Q: What chemical problem does this site pose for a binder?

A: The target is a bacterial 8-oxo-dGTP diphosphatase, an enzyme that clears oxidised nucleotides. The site mixes an exposed strand, whose backbone can pair with another strand, with greasy side chains and both acidic and basic ones. A binder has to cover the greasy parts without burying a charge that lacks a partner. The structures and the binding outcomes discussed here all come from computation; nothing was measured.

Q: Here are the two chains.
Target sequence: MEPAVARNPIRVVAAVMARDGRILIARRRRGDHQESKWEFPGGKIEPGETPEESLRRELREEFAIEAEVEALLGMRAHDYGDRVIELAAYWVRVGAGDFALRAHDEIAWARPEEMSRFDFAPADLFIVERLRNQGVRRA
Starting binder: NDGFYIEIDAIRLGIEIPEEIEEALKNLTLYDLKGNPIEVELYKFEPSIEEVDGVIIEKYKLYFRYKGTDYELEVTIVGNSIDVFLLPL

Co-folded model of the target and the binder:
């Protein structure tokens, strides 16, 4: 039994890609006949990666795009009892190029006020709520 | 464009930070995009506690300056979650 103070968080990153006041959201493919949830693209940080390296890898793998990771939008740490999950959302800028959908079945460019129409994964809702209150970053 | 976490010196502010929020703040570190720790000048702290439908919501807004830009760091504690948001002002 490990001591509580030795628990290491699972670190997850998410991309908040802004274009013309809209944010990229994507519906992850889940399996036969099940409706999938919408999310901000991302994944777990792998050993030895910075958050930037992780997001660049995830976006390359999932969409075949090159992206520039910018400022942190925010982070949620949630204690599930046996583990802590930290999800950190970063502003991201993408270069030119088409998106290949390698892990998702649909994408949309949505304004924050439109996001209530999408069925988001519960873990991502704090990002949606923040964007509705804050708006899209003007950088 | 920076990824941040911040270390708060509550003694410098003269503010007693609740034990739970202090532990959360000790686990926050701000780094620039090159991975260097960021030292910031904290100049304002605004605590707020609300109860909505029996749920306690603690919010702590920390204001700091870094490289000529002011930032708001908002820490929210609800149940088993701690949210941290960074907003350049």
């Amino acid at each position: 039994m490990e001591p509580a103070v030795a628990r290491n968080p699972i670190r997850v990153v998410a991309a908040v890609m802004a274009r013309d006041g809209r944010i990229l959201i994507a519906r992850r493919r889940r399996g036969d006949h099940q409706e999938s949830k919408w999310e901000f693209p991302g994944g777990k940080i792998e050993p030895g990666e910075t958050p930037e390296e992780s997001l660049r890898r995830e976006l390359r793998e999932e969409f075949a795009i090159e992206a520039e990771v910018e400022a942190l939008l925010g982070m949620r740490a949630h204690d599930y009892g046996d583990r802590v999950i930290e999800l950190a959302a970063y502003w991201v800028r993408v270069g030119a190029g088409d998106f290949a959908l390698r892990a998702h079945d649909e994408i949309a460019w949505a304004r924050p006020e439109e996001m209530s129409r999408f069925d988001f994964a519960p873990a991502d809702l704090f990002i949606v709520e923040r964007l509705r209150n804050q708006g899209v970053r003007r950088a | 464009n920076d990824g941040f976490y911040i270390e708060i010196d509550a003694i410098r502010l003269g503010i007693e930070i609740p034990e739970e929020i202090e532990e959360a703040l000790k686990n926050l570190t701000l780094y620039d995009l090159k991975g260097n720790p960021i030292e910031v000048e904290l100049y304002k702290f605004e605590p707020s506690i609300e109860e909505v439908d029996g749920v306690i919501i603690e919010k702590y807004k920390l204001y700091f300056r870094y490289k000529g830009t002011d930032y708001e760091l908002e820490v929210t504690i609800v149940g088993n979650s701690i949210d941290v948001f960074l907003l350049p002002l």
The first variant carries Glu72Gln, Phe85Tyr and Leu86Phe. Binder Glu72, on strand 3, has no steady target contact. Phe85 and Leu86 lie on strand 4, the binder strand that pairs with the target's exposed one. Phe85 packs against target Gly74, Phe126 and Arg130, and Leu86 pairs backbone to backbone with target Leu73. Is this variant likely to gain or lose affinity for the target?

A: Likely to lose affinity, by the prediction, so the starting design stays the best design so far. Tyr85 keeps Phe126 and Arg130 but loses Gly74. Phe86 keeps the backbone pairing and adds packing on target Leu72. The added ring contact evidently doesn't compensate, though the contacts don't say why.

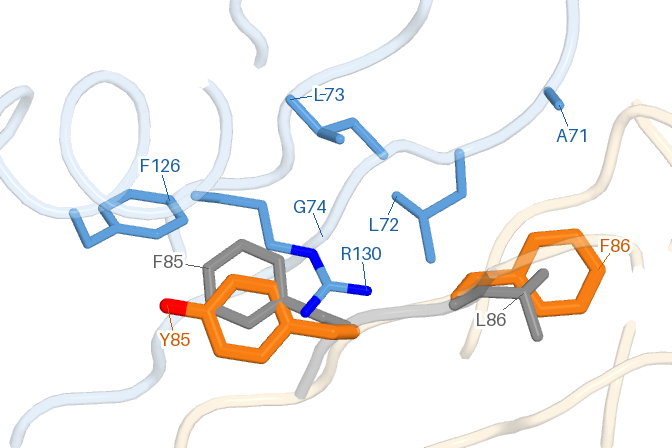
Phe85Tyr and Leu86Phe, old side chains gray and new ones orange, near target residues Leu72, Leu73, Phe126 and Arg130 in blue. Here and below, any dashes link polar atoms that lie close in one sampled model; only those that persist from model to model count as bonds in the text.

Q: Next, Ile8Leu, Glu41Asp and Leu86Asn go into that starting design. Ile8, on helix 1, and Glu41, on strand 1, have no steady target contact; Leu86 offers only its backbone pairing with Leu73. Do these edits weaken or strengthen the grip?

A: They strengthen it, in the model's view, and all three are carried forward. Asn86 keeps the backbone pairing, and its side chain now hydrogen-bonds to the backbone of target Leu72. Leu8 packs on target Met75, Ala77 and Glu86. A polar side chain probably suits position 86 because backbone groups are within its reach, but Leu8 may deserve part of the credit.

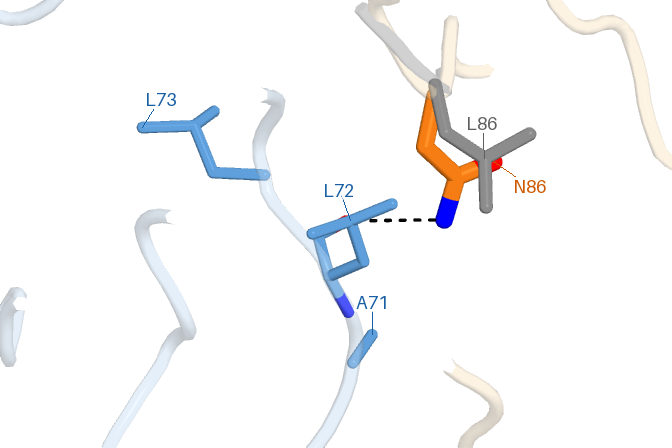
Leu86Asn beside target residues Ala71, Leu72 and Leu73.

Q: Now Gly14Ala, Leu28Ile and Val40Ile, all in binder loops and none touching the target. How does this variant compare with the best design so far?

A: It is predicted to bind better, and it takes over as the best design so far. The three new residues still touch nothing on the target. Elsewhere, binder Arg12 gains packing on target Val84, while Tyr5 loses target Tyr90. That mixed exchange doesn't explain the gain; a subtle effect on the binder's own fold is possible.

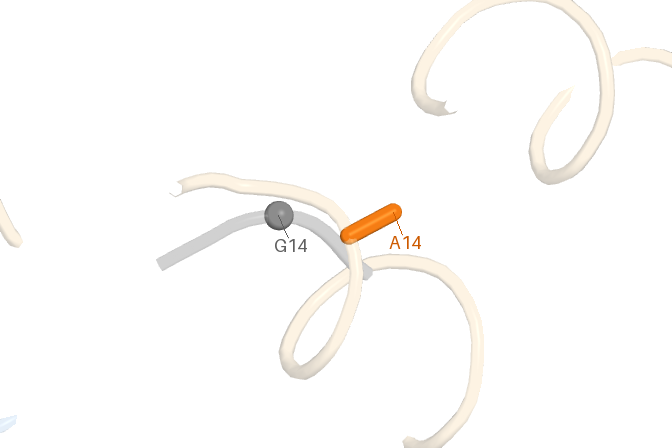
Gly14Ala, with no target residue close enough to be drawn.

Q: Ile15Pro, in a loop, and Val78Thr, on strand 3, also change residues with no steady target contact. Would this variant be a stronger or a weaker candidate?

A: Stronger, it seems from the prediction, and both edits are kept. Neither new residue reaches the target, but binder Phe4 now packs on target Leu72 and its backbone hydrogen-bonds to Tyr90, which Leu33 also covers. Proline is rigid, so it may steady the binder indirectly, though the contacts can't separate it from Thr78.

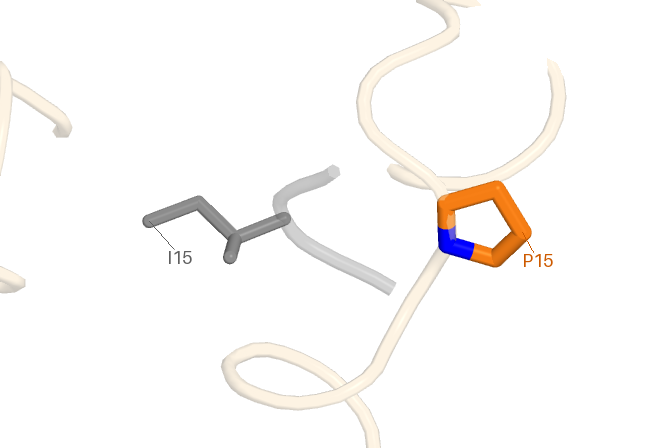
Ile15Pro, with the old binder laid onto the new pose and no target residue close enough to be drawn.

Q: Then Phe4Met, Tyr5Lys and Asn86Trp. Phe4 has the contacts just described. Tyr5, next to it in the loop, hydrogen-bonds to target Arg11 and Glu86 and packs on Pro51 and Met75. Asn86 holds the backbones of Leu72 and Leu73. Is this variant predicted to bind more strongly?

A: No, it appears to bind far more weakly, so the best design so far is unchanged. The pose shifts. Met4 hardly meets Leu72, Lys5 has no steady contact, and Trp86 loses the pairing with Leu73. Lys5 lacks the aromatic ring that packed here, a likely part of the loss.

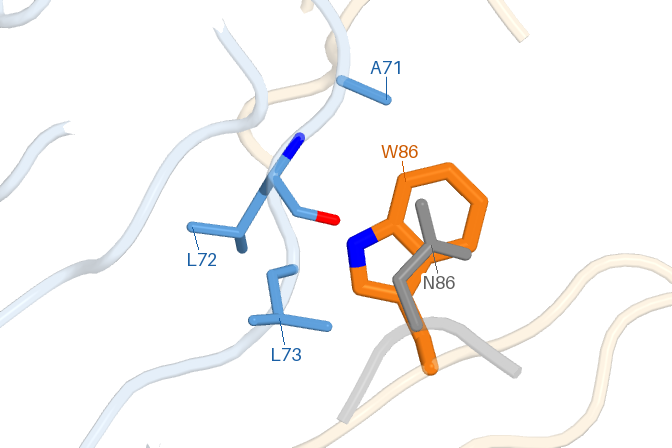
Asn86Trp beside target residues Ala71, Leu72 and Leu73.

Q: Gly3Leu and Phe85Arg come next. Gly3, in the first loop, only grazes target Glu70, Ala71 and Leu72; Phe85 still packs on Gly74, Phe126 and Arg130. Does this variant gain or lose affinity?

A: It likely loses a great deal, according to the prediction, and the edits are dropped. Leu3 packs on Glu70, but Phe4 gives up both Leu72 and its bond to Tyr90. Arg85 is left against target Arg130, and two positive charges side by side probably repel.

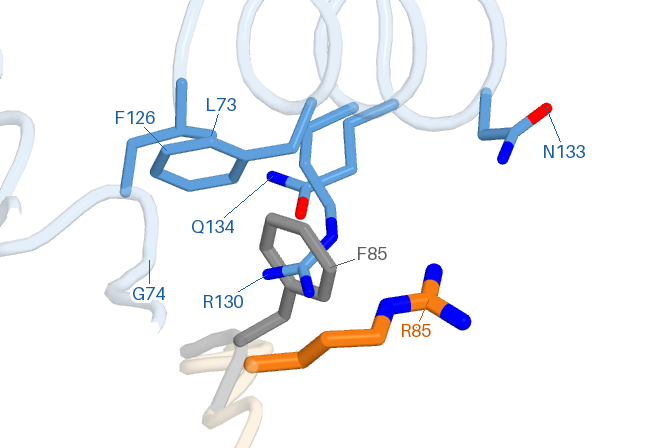
Phe85Arg near target residues Gly74, Phe126, Arg130 and Gln134.

Q: What about Phe4Tyr, Leu13Phe and Phe85Tyr? Phe4 and Phe85 have the contacts already given, and Leu13, on helix 1, lightly touches target Val5 and Ala6. Weaker grip or stronger?

A: Much weaker, as modelled, and the best design so far stands. Tyr85 keeps all three of its partners here, while Tyr4 only grazes Leu72 and Tyr90, and Tyr5 loses its hydrogen bonds to Arg11 and Glu86. The damage therefore seems to lie more in the first loop than at position 85.

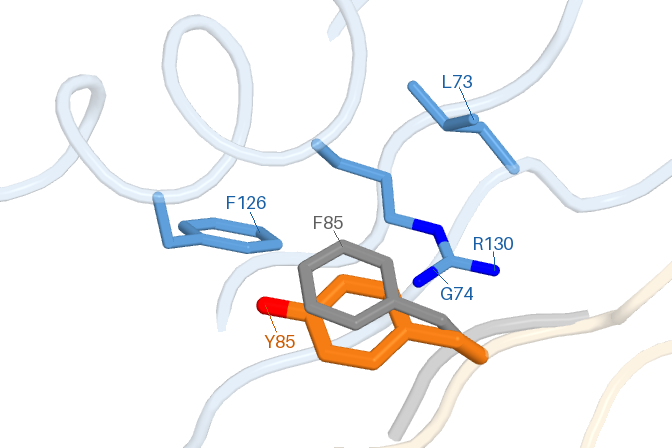
Phe85Tyr beside target residues Leu73, Gly74, Phe126 and Arg130.

Q: Arg12Glu and Asn80Leu, then. Arg12, on helix 1, packs on target Val84, and Asn80, in the loop before strand 4, pairs backbone to backbone with Asp79. How does the variant compare?

A: It is predicted to bind far worse, and neither edit is kept. The model doesn't settle on a dependable pose, so there are no new contacts to read. Glu12 reverses a charge close to the target's acidic Glu86, which may contribute.

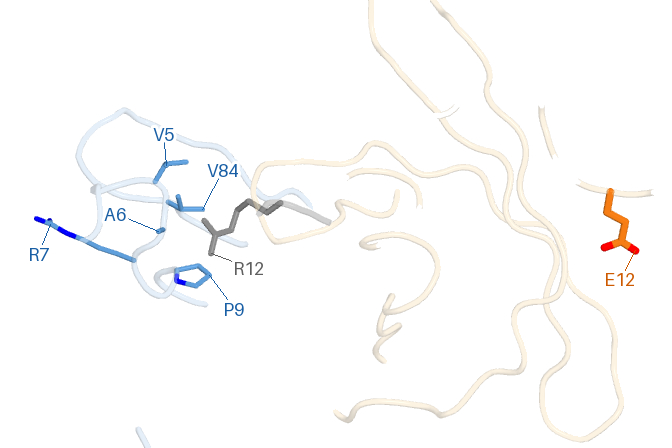
Arg12Glu, with the variant laid onto the earlier design's pose, near target residues Val5, Arg7, Pro9 and Val84.

Q: Ile6Leu, Asp83Val and Phe85Tyr follow. Ile6, in the first loop, packs on Leu72 and Met75. Asp83, on strand 4, packs on target Arg76 and forms a salt bridge with it. Phe85 is as before. Stronger candidate or weaker?

A: Far weaker, it seems from the prediction, and the best design so far remains in place. Again no reliable pose emerges. Valine has no charge with which to answer Arg76, so losing Asp83 is a plausible cause, though not an isolated one.

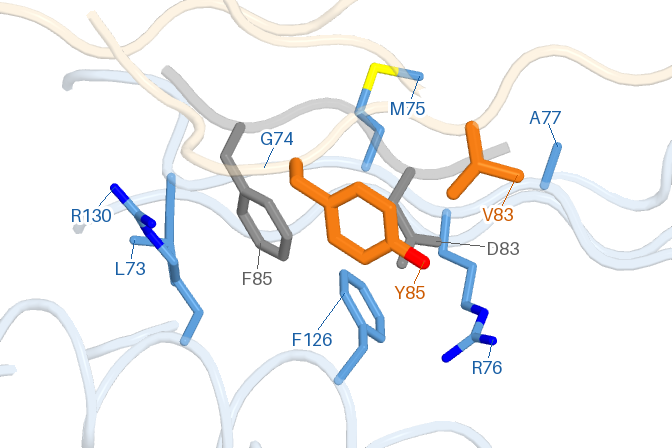
Asp83Val and Phe85Tyr, with the variant laid onto the earlier design's pose, near target residues Arg76, Phe126 and Arg130.

Q: Tyr66Trp and Phe85Ala are next. Tyr66, on strand 2, has no steady target contact; Phe85 has its usual three partners. Is this variant predicted to bind more strongly?

A: Yes, it appears to bind more strongly, and both edits are carried forward. Ala85 touches only Arg130, yet binder Asp83 now forms salt bridges with both Arg76 and Arg130. The smaller side chain may leave Arg130 freer to meet Asp83. Trp66 still touches nothing, and its share is unknown.

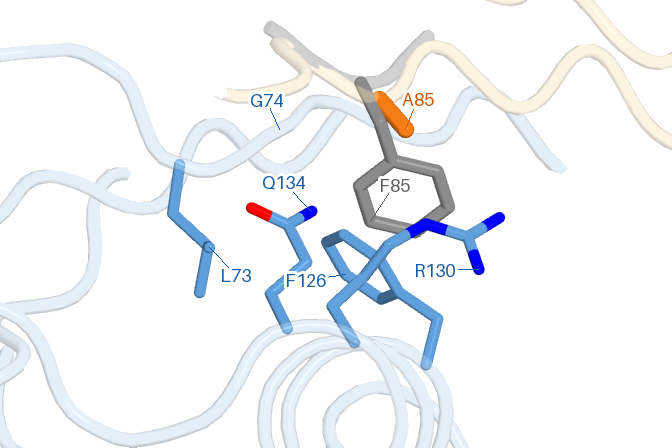
Phe85Ala near target residues Leu73, Gly74, Phe126 and Arg130.

Q: Into that design go Glu7Gln and Arg12Phe. Glu7, in the first loop, barely meets target Arg11. Arg12 now hydrogen-bonds through its side chain to the backbones of Val5 and Arg7, besides packing on Val84. Gain or loss of affinity?

A: A large loss is likely, by the prediction, and the best design so far holds. Phe12 packs on Ala77 and Val84, but it can't replace arginine's hydrogen bonds, a probable reason for the drop. Phe4 also loses Leu72 and Tyr90.

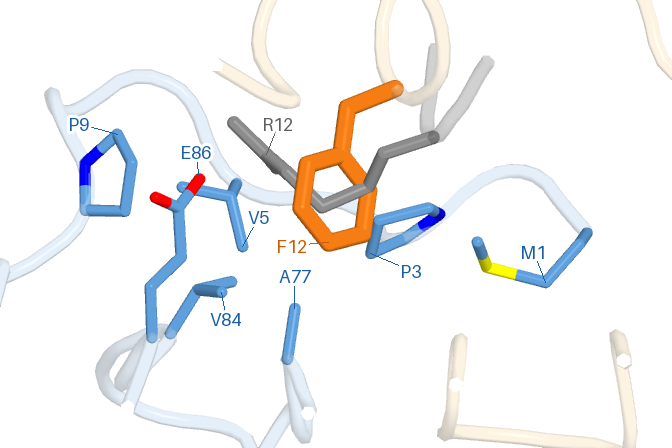
Arg12Phe near target residues Val5, Pro9, Ala77, Val84 and Glu86.

Q: Next, Phe4Leu and Leu33Glu. Phe4 packs on Leu72, with its backbone bonded to Tyr90. Leu33, in a loop, packs on Glu52, Val69 and Tyr90, and its backbone bonds to Thr50. Do the edits weaken or strengthen the grip?

A: They weaken it severely, as computed, and are discarded. The variant has no trustworthy pose. Glu33 would put a negative charge where leucine packed on acidic Glu52, which probably hurts.

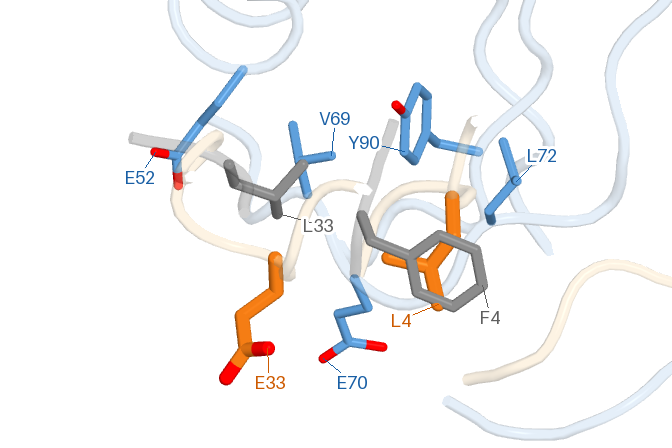
Phe4Leu and Leu33Glu, with the variant laid onto the earlier design's pose, near target residues Glu52, Val69, Leu72 and Tyr90.

Q: Gly3Phe and Ile6Trp? Gly3 still only grazes Glu70, Ala71 and Leu72, and Ile6 packs on Leu72 and Met75. How does this one compare?

A: It is predicted to bind far worse, so nothing changes in the best design so far. Phe3 packs on Glu70 and Ala71, and Trp6 keeps both of its partners, but Phe4 loses Leu72 and Tyr90, and Tyr5 loses Met75. The added bulk probably displaces its neighbours.

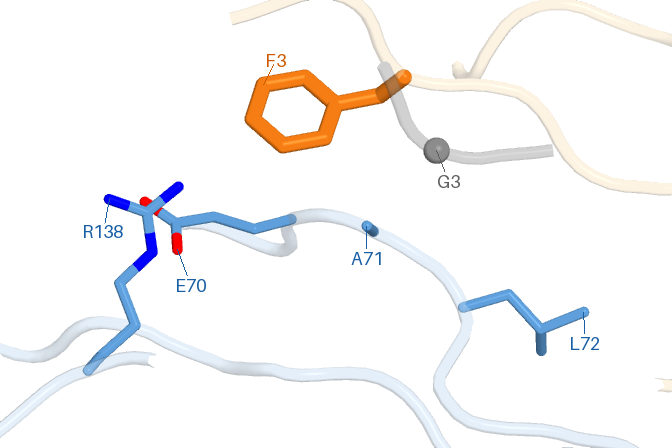
Gly3Phe near target residues Glu70, Ala71 and Leu72.

Q: Arg12Tyr, Leu33Ala and Asn86His alter three residues whose contacts we have covered. Would this be a stronger or weaker candidate?

A: Much weaker, it seems from the prediction, and all three are set aside. Tyr12 packs on Pro9, Ala77 and Val84 and hydrogen-bonds to Glu86, but Ala33 and His86 make only slight contact. Alanine is probably too small to fill leucine's place.

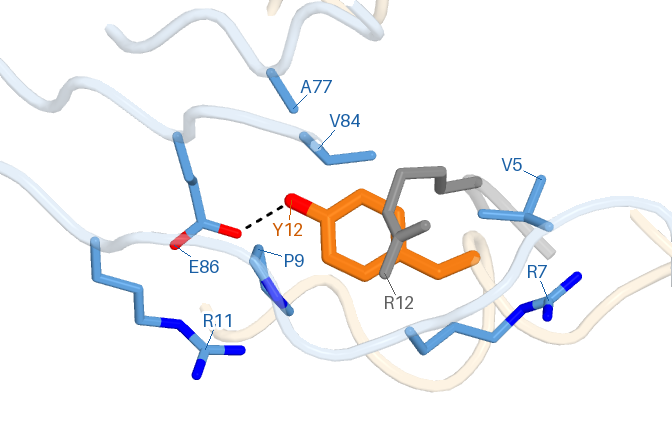
Arg12Tyr near target residues Val5, Pro9, Ala77, Val84 and Glu86.

Q: Then Ala85Asp and Asn86Leu. Ala85 packs on Arg130, and Asn86 holds the backbones of Leu72 and Leu73. Is this variant predicted to bind more strongly?

A: No, it appears to bind far more weakly, and the best design so far is kept. Asp85 does gain a salt bridge with Arg130, but Leu86 barely touches Leu73. Leucine can't make asparagine's side-chain hydrogen bond, which may outweigh the new charge pair.

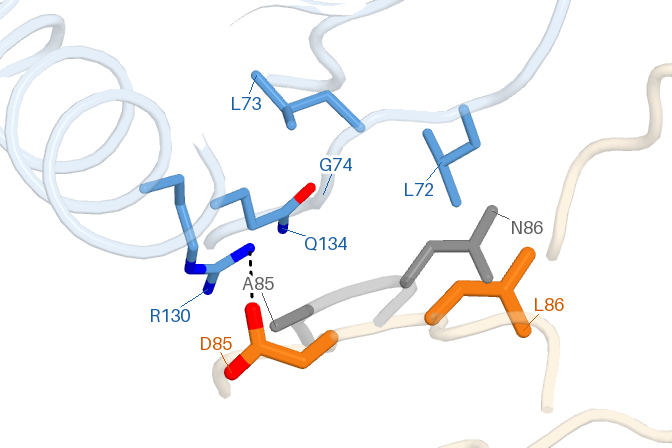
Ala85Asp and Asn86Leu near target residues Leu72, Leu73, Gly74 and Arg130.

Q: And Asn80Ile, Ser81Met and Asp83Ile? Asn80 bonds through its backbone to His78 and Asp79, Ser81 hydrogen-bonds to Arg76 and His78, and Asp83 bridges Arg76 and Arg130. Gain or loss?

A: A heavy loss of affinity is likely, the model suggests, and the edits are rejected. No firm pose appears. Three greasy side chains replace polar or charged ones beside basic arginines, a plausible reason.

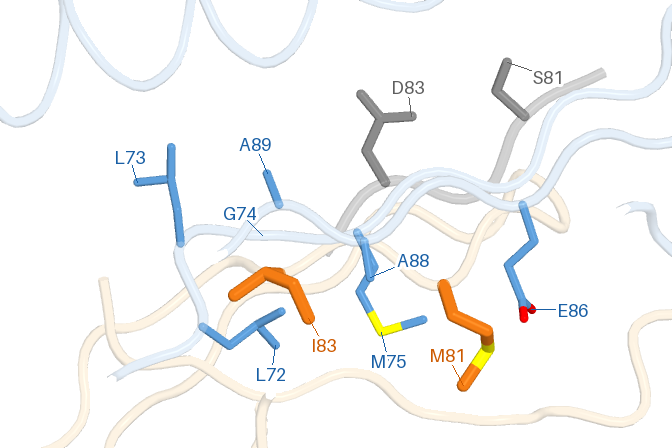
Ser81Met and Asp83Ile, with the variant laid onto the earlier design's pose, near target residues Leu73, Gly74 and Met75.

Q: So which design comes out on top?

A: The one that gained Tyr66Trp and Phe85Ala, on top of the edits kept earlier. It is predicted to bind far better than the starting design.
Final binder: NDGFYIELDAIRLAPEIPEEIEEALKNITLYDLKGNPIEIDLYKFEPSIEEVDGVIIEKYKLYFRWKGTDYELEVTITGNSIDVANLPL

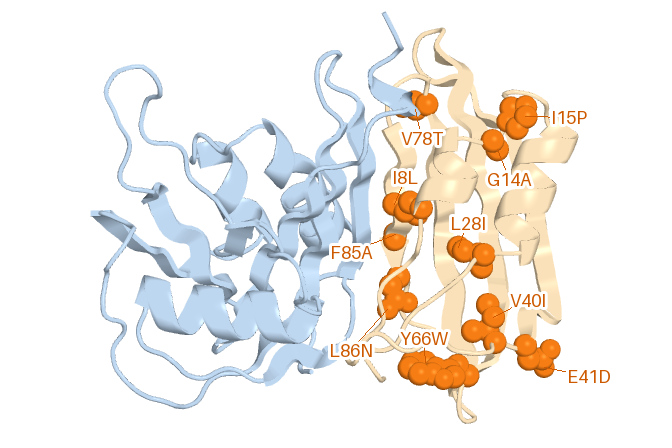
The whole final complex, target pale blue and binder pale orange, with the side chains that differ from the start as orange spheres.

Q: What does this target want from a binder, then?

A: The predictions favor a strand, binder residues 82 to 86, paired with target residues 73 to 75 and 77. Along it, position 83 wants an acid to meet Arg76 and Arg130; the variants with valine or isoleucine there fare badly. Position 86 favors asparagine over the leucine, phenylalanine, tryptophan and histidine tried. Position 85 seems to favor a small residue, and arginine there looks unwise beside Arg130.

In the first loop, Phe4, Tyr5 and Ile6 form a greasy, partly aromatic patch over Leu72 and Met75, and Gly3 is best left small. Arg12 suits the backbone of Val5 and Arg7, and Leu33 suits the pocket by Glu52, Val69 and Tyr90, where an acid or a small residue does poorly. Avoid greasy replacements at 80, 81 and 83, and like charges facing each other.

Some doubt remains, because every variant combines edits and no position is tested alone. Several helpful edits touch nothing on the target, so residues away from the interface deserve attention too.